# Substitutions in a minibinder against a helix-turn-helix multiple antibiotic resistance protein

The target was a helix-turn-helix multiple antibiotic resistance protein from Bacteroidia.

Target sequence: MIKVTEREIFEILSGKISGAINRTVLKAFAQEGLDITTEQWTVLSCLWDKDKIIQQDICDLTQKDKPSVTRLIDNLEKKKLVRRESDPADRRNNLIHLTPRGTALKQKTTDVVHSIVNHVLEGISDKELIGAKNVLLQIMHNLREY

Starting binder sequence: AEFPKGVDGSTPEDVNRLLAFKMELYVENGGSIVDARREFVRRMKENGVRLASDTYDEFLSRFLTLALIHDYLERRAQ

This is the structural model for those sequences.
């Protein structure tokens, strides 16, 4: 058995595992018929946290240019997940807010993620999981100190 | 949370360190996606670090996935 250094274990855990889980989540969204792209999910996450934000804030939060965000918002509006209105206080701003269908999608995406996490954790005891969490938190702290 | 030293965003290791930093911001900001993202963008700008656009799209979704995993594990522990 080849002994892997703690650093190599850490790179595998933080990068490869998080990437693999993320790809599984996105595949599961498609399989569950949620009909959203990765980019749409990242925009919706801003609104699920703080609804009724201006479009420029979405550009800033996602670091996407205005035409790209406009296109994403247009597609979300076509899917009836968001609606757009001019800010009455500042006509240069578009105010973006969730529809009831867009609000409900938060729980559907959350349920998919939780189902995948639950499956991935099969055969791992709570004690092992808490230990792994503490290891990862310490590693994150140590990386900040490097 | 302190910004990672010596990071320019050009390698997978740099991206992973930035992701870990953003997760620390998420926890520090009470589990707010928007507040963590806002502070992360500010700290990236302050430190002159940028991610390539295709790397950044994946980075955004990886952060969301990790945030939801963190929230799930916190609830499970209660």
């Amino acid at each position: 058995m080849i002994k892997v250094t703690e650093r190599e274990i850490f790179e595998i855990l933080s990068g490869k595992i998080s990437g693999a889980i993320n790809r599984t989540v996105l595949k599961a969204f498609a399989q569950e018929g949620l009909d959203i792209t990765t980019e749409q999910w990242t925009v919706l996450s801003c609104l699920w946290d703080k609804d009724k934000i201006i479009q420029q804030d979405i550009c800033d939060l996602t670091q996407k240019d205005k035409p790209s965000v406009t296109r994403l918002i247009d597609n979300l509006e076509k899917k009836k997940l968001v609606r757009r209105e001019s800010d009455p206080a500042d006509r240069r701003n578009n105010l973006i807010h969730l529809t009831p269908r867009g609000t409900a999608l938060k729980q559907k995406t959350t349920d998919v993620v939780h189902s995948i996490v639950n499956h991935v954790l099969e055969g791992i005891s709570d004690k092992e999981l808490i230990g792994a969490k503490n290891v990862l938190l310490q590693i994150m702290h140590n990386l900040r100190e490097y | 949370a302190e910004f990672p030293k010596g990071v320019d965003g050009s390698t997978p290791e740099d991206v992973n360190r930035l992701l870990a930093f953003k997760m620390e911001l998420y926890v520090e900001n009470g589990g707010s996606i928007v507040d963590a993202r806002r502070e992360f963008v500010r700290r990236m700008k302050e430190n002159g670090v940028r991610l390539a656009s295709d790397t950044y799209d994946e980075f955004l979704s990886r952060f969301l996935t990790l945030a939801l995993i963190h929230d799930y594990l916190e609830r499970r522990a209660q």

However plausible they seem, all structures and binding effects here were computed rather than measured.

## A20->Y + E24->L + R75->H

The A20->Y + E24->L + R75->H variant was predicted to bind far less tightly than the starting design, which remained the current lead. Binder A20 had rested against target M140, E24 had formed a salt bridge with target R144, and R75 had grazed target H114. The variant could not be placed reliably on the target. Crowding by tyrosine or loss of the charge pair may have contributed.

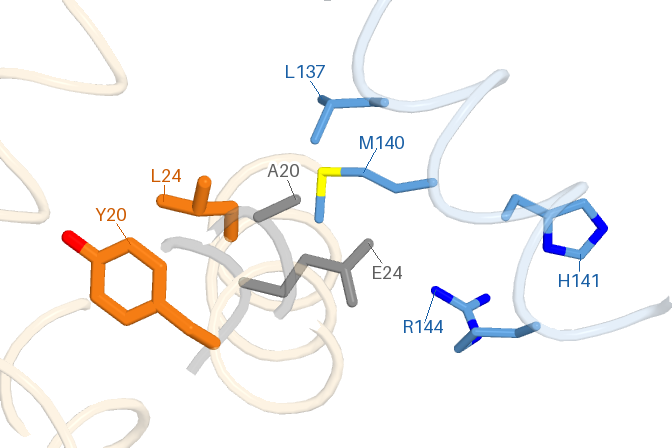
Binder E24->L and A20->Y near target M140 and R144, with old side chains gray, new ones orange and target residues blue. The close-ups each come from a single predicted structure, whose polar contacts are dashed; only those that persist from model to model count as bonds in the text.

## E24->K + R38->Q + L64->I

Carrying E24->K + R38->Q + L64->I, the binder fell far below the current lead in predicted binding. Its pose was uncertain. Lysine at binder position 24 could repel target R144, while isoleucine, branched nearer the backbone, might fit target W41 and S45 less well than leucine. Removing the charge of binder R38 beside the similarly positive target K50 evidently did not compensate.

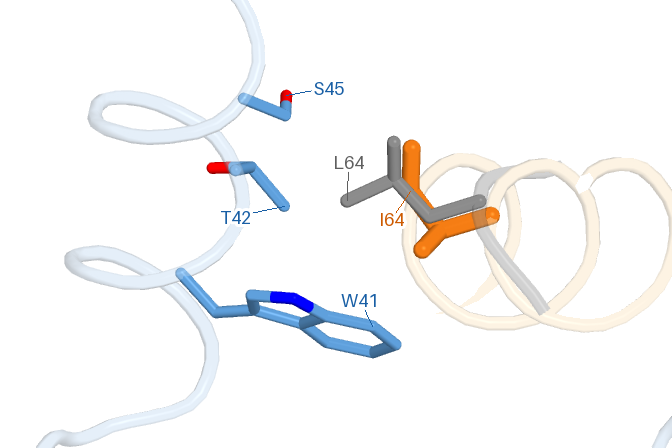
Binder L64->I, laid onto the earlier design's pose, beside target W41, T42 and S45.

## E2->S + D35->A + S61->H

The binder bearing E2->S + D35->A + S61->H was modelled as engaging the target much more weakly than the current lead. Binder E2 had only brushed target R144, but D35 had paired with target K50, and S61 had hydrogen-bonded to target N22 while touching target W41. A lost salt bridge or an oversized histidine could explain the drop, though no dependable pose emerged.

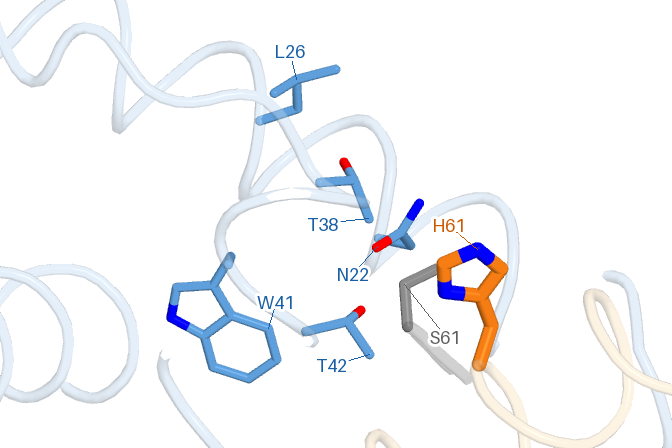
Binder S61->H near target N22, T38 and W41.

## D57->Y

With D57->Y in place, the binder was expected to underperform the current lead by a wide margin. Binder D57 had formed a salt bridge with target K64, despite lying near the negative target E39. The new contacts were unresolved, but this single substitution suggested that the site needed aspartate's charge, its small size, or both.

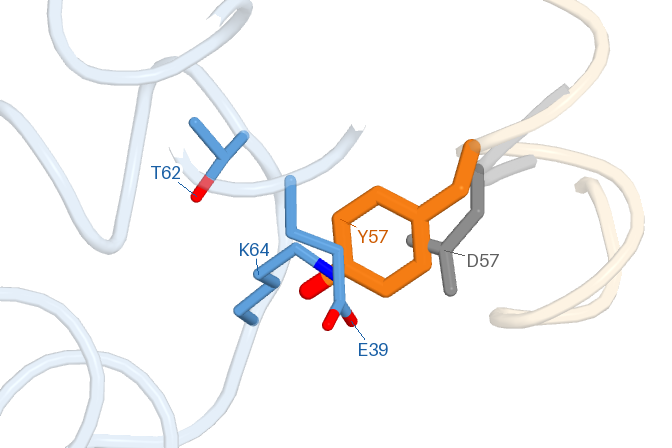
Binder D57->Y, laid onto the earlier design's pose, near target E39, T62 and K64.

## R37->M

The R37->M variant was predicted to bind more tightly than the current lead and replaced it. In the binder's second helix, R37 had hydrogen-bonded to target S45 and the backbone of target T42, and touched target C46. Methionine gave up those bonds, kept the cysteine contact and reached target L61. A flexible nonpolar side chain probably suited this patch because it avoided the cost of stripping water from a charge.

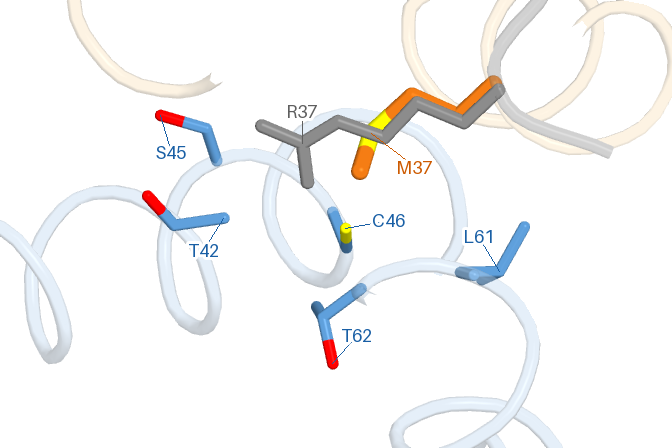
Binder R37->M among target T42, S45, C46 and L61.

## R17->F + A20->G + Y56->S

Carrying R17->F + A20->G + Y56->S, the binder trailed the current lead badly in computed binding. Binder R17 had skimmed target L143 and A20 had contacted target M140, while Y56 had lain against target T62 and Q63, hydrogen-bonding to the former's backbone. No trustworthy pose remained. Losing the aromatic ring was one possible cause, and glycine loosening the first helix was another.

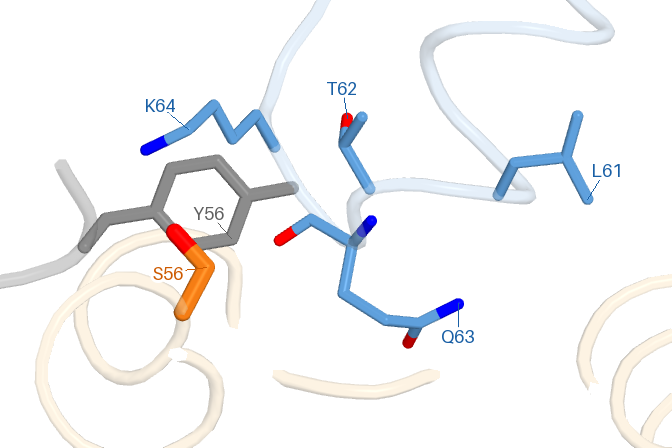
Binder Y56->S beside target T62 and Q63.

## E24->V

The binder bearing E24->V was predicted to hold the target far less tightly than the current lead did. Valine could not preserve the salt bridge to target R144, and the binding geometry became uncertain. All three variants lacking binder E24 had fared poorly, which pointed to that charge pair, although valine's low helix propensity may also have mattered here.

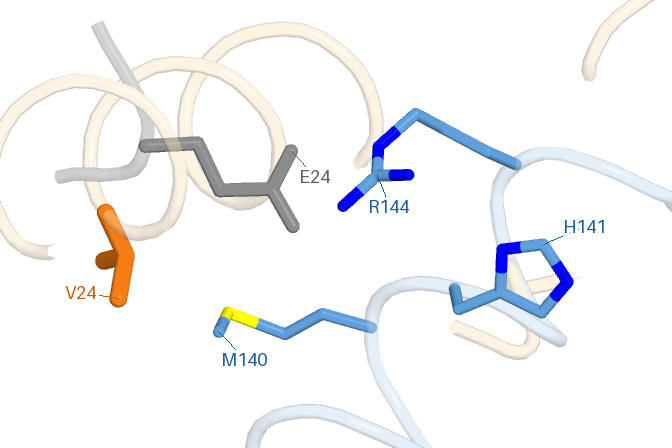
Binder E24->V, laid onto the earlier design's pose, near target M140, H141 and R144.

## A1->M + T65->V + L68->Q

With A1->M + T65->V + L68->Q in place, the binder was expected to outbind the current lead, and all three substitutions were carried forward. In the third helix, binder T65 had hydrogen-bonded to target N22. Valine, similarly shaped but nonpolar, instead nestled against target I21, N22, V25 and W41. Binder position 68 still touched target V113, and position 1 still had no lasting contact.

Elsewhere, binder A20 gained contact with target E11, and binder N16 lost a hydrogen bond to the backbone of target S14. Better hydrophobic packing was a plausible explanation, but valine was not tested alone.

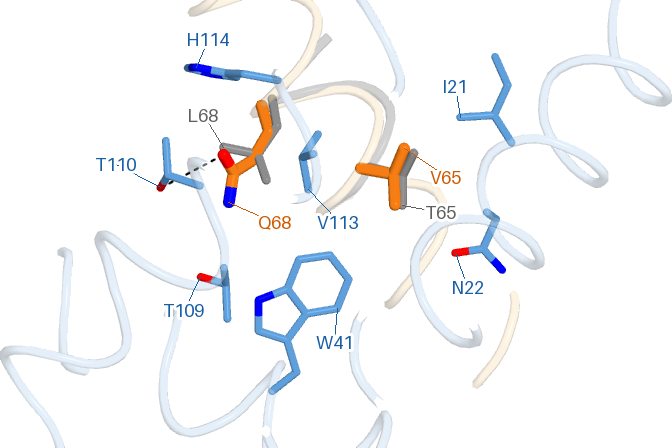
Binder T65->V and L68->Q near target I21, N22, W41 and V113.

## D57->N + R62->H + R75->E

The D57->N + R62->H + R75->E variant had far weaker predicted binding than the current lead. It put at risk binder D57's salt bridge to target K64, R62's packing against target N22, and a hydrogen bond that R75 by then made to target H114. Without a credible pose the causes remained open, though the result again fitted a need for negative charge at position 57.

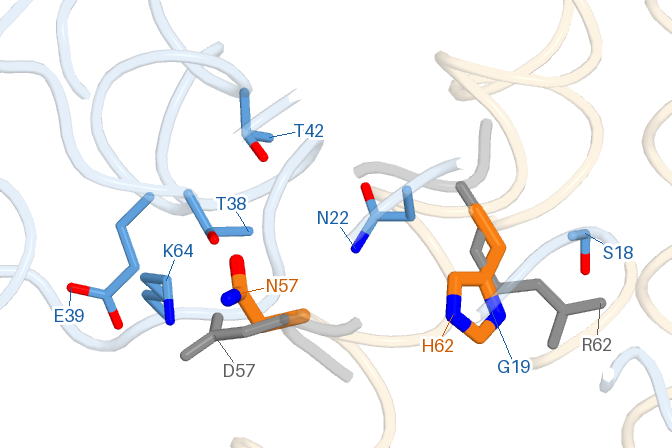
Binder R62->H and D57->N near target N22, E39 and K64.

## I33->V + L64->A + L66->P

Carrying I33->V + L64->A + L66->P, the binder greatly underperformed the current lead in modelled binding. Its placement was unreliable. Binder I33 had contacted target C46 and D49, and L64 had covered target W41, T42 and S45, so smaller residues probably sacrificed packing. Binder L66 had hardly reached target S18, but proline there could have disrupted the third helix.

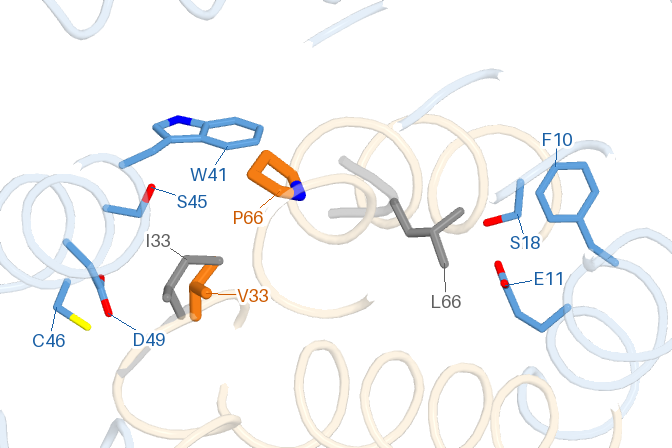
Binder I33->V and L66->P, laid onto the earlier design's pose, with target S18, C46 and D49.

## E2->P + K22->L + L51->F

The binder bearing E2->P + K22->L + L51->F was computed to engage the target more tightly than the current lead and took its place. Binder positions 2 and 51 lay in loops and position 22 in the first helix, none in steady contact with the target before or after. Binder A20 and V34 lost contact with target E11 and L61, respectively. The contacts did not explain the gain.

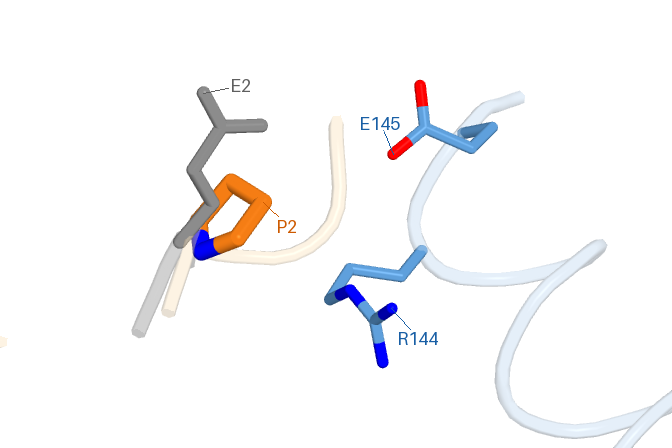
Binder E2->P with target R144 and E145.

## I33->H

With I33->H in place, the binder was predicted to underperform the current lead. Histidine preserved the backbone hydrogen bond and packing with target D49 but lost isoleucine's contact with target C46. A backbone bond can survive a change of side chain, so the cost probably came from the polar ring fitting the nonpolar cysteine less well.

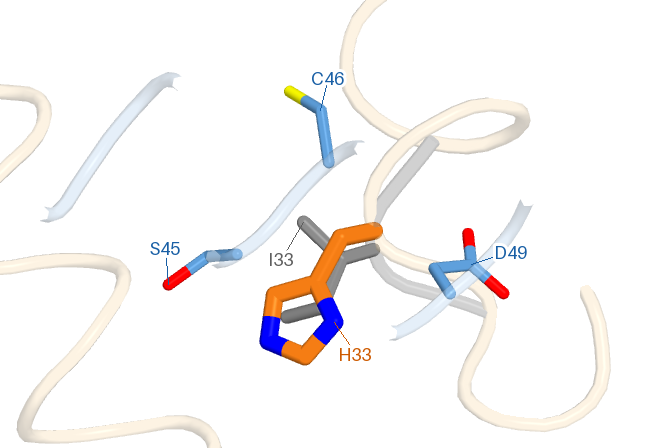
Binder I33->H beside target S45, C46 and D49.

## G6->D + N16->D + A77->S

The G6->D + N16->D + A77->S variant was expected to bind about as tightly as the current lead and was not kept. Binder positions 6 and 77 made no persistent target contact, and position 16 only grazed target S14 and G15 with either side chain. These peripheral sites seemed tolerant of added polarity.

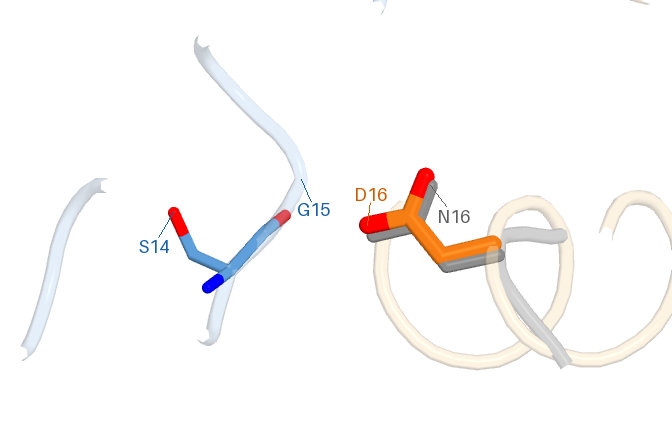
Binder N16->D near target S14 and G15.

## S10->K + N16->D + M44->L

Carrying S10->K + N16->D + M44->L, the binder roughly matched the current lead in predicted binding, so the lead stood. Binder D16 now settled against target S14, while positions 10 and 44 stayed without steady target contacts. A closer contact at the edge thus came with no evident benefit.

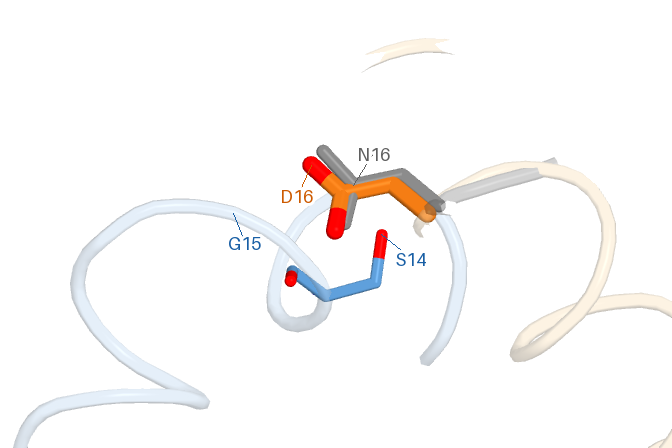
Binder N16->D beside target S14 and G15.

## V65->T + L66->Y + R76->K

The binder bearing V65->T + L66->Y + R76->K was modelled as engaging the target about as tightly as the current lead, which was retained. Binder T65 recovered its hydrogen bond to target N22 but lost contact with target V25 and W41. Binder K76 only brushed target N118, giving up arginine's salt bridge to target D126.

Meanwhile, binder Y66 sat more fully against target S18, and Y72 gained packing with target N118. Gains may have offset losses, or valine and the salt bridge may have mattered less than their contacts suggested.

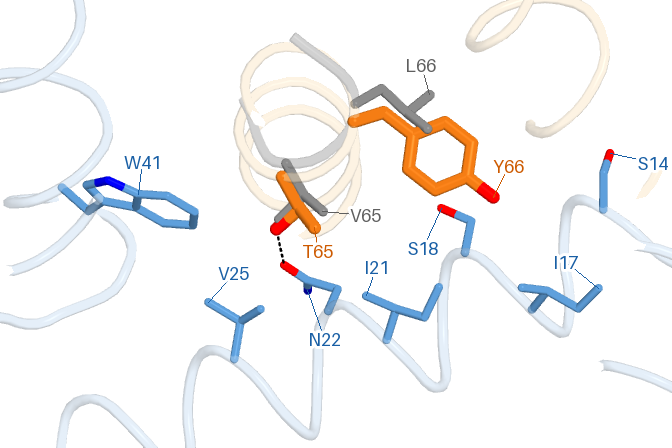
Binder V65->T and L66->Y near target S18, N22, V25 and W41.

## V65->F

With V65->F in place, the binder was expected to bind less well than the current lead. Phenylalanine kept contact with target V25 and reached target I21, V113 and V117, but left target N22 and W41. Binder I69 also lost its contact with target I21. The ring was probably too large to fit without disturbing its neighbour's packing.

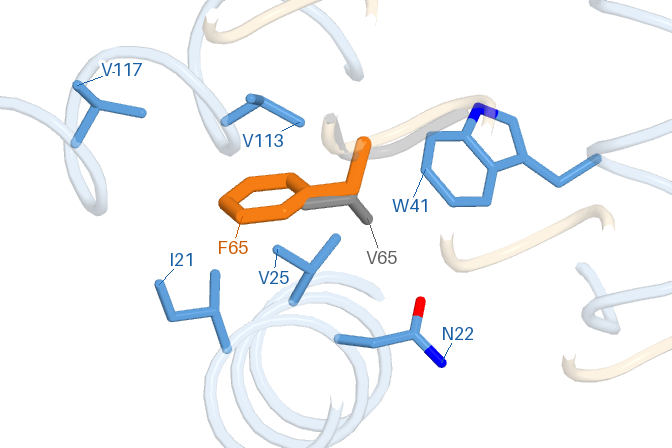
Binder V65->F among target I21, N22, V25, W41, V113 and V117.

## The final design

The best design carried R37->M, A1->M + T65->V + L68->Q, and E2->P + K22->L + L51->F. It was predicted to bind far better than the start, with a confidently modelled interface.

Final binder sequence: MPFPKGVDGSTPEDVNRLLAFLMELYVENGGSIVDAMREFVRRMKENGVRFASDTYDEFLSRFLVLAQIHDYLERRAQ

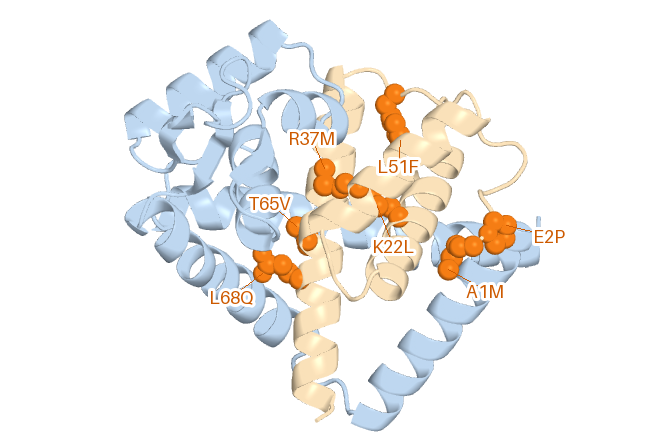
The final complex, with the target pale blue, the binder pale orange and side chains that differ from the start as orange spheres.

## What this target wants from a binder

The predictions favored packing by the binder's second and third helices. Methionine at position 37 suited target C46 and L61, and isoleucine at 33 suited target C46. Position 65 appeared to need a compact side chain near target N22: valine was kept, though threonine was tolerated in one combination. Binder Y56, S61 and L64 also lined the interface but were changed only alongside other residues, while V34, L60, I69 and Y72 made contacts that went untested.

The predictions also favored keeping the acidic binder residues E24 and D57 opposite target R144 and K64. They argued against replacing those acids with nonpolar or aromatic residues, and against arginine at 37, histidine at 33 and a large ring at 65. Less directly, they cautioned against glycine or proline within the contacting helices.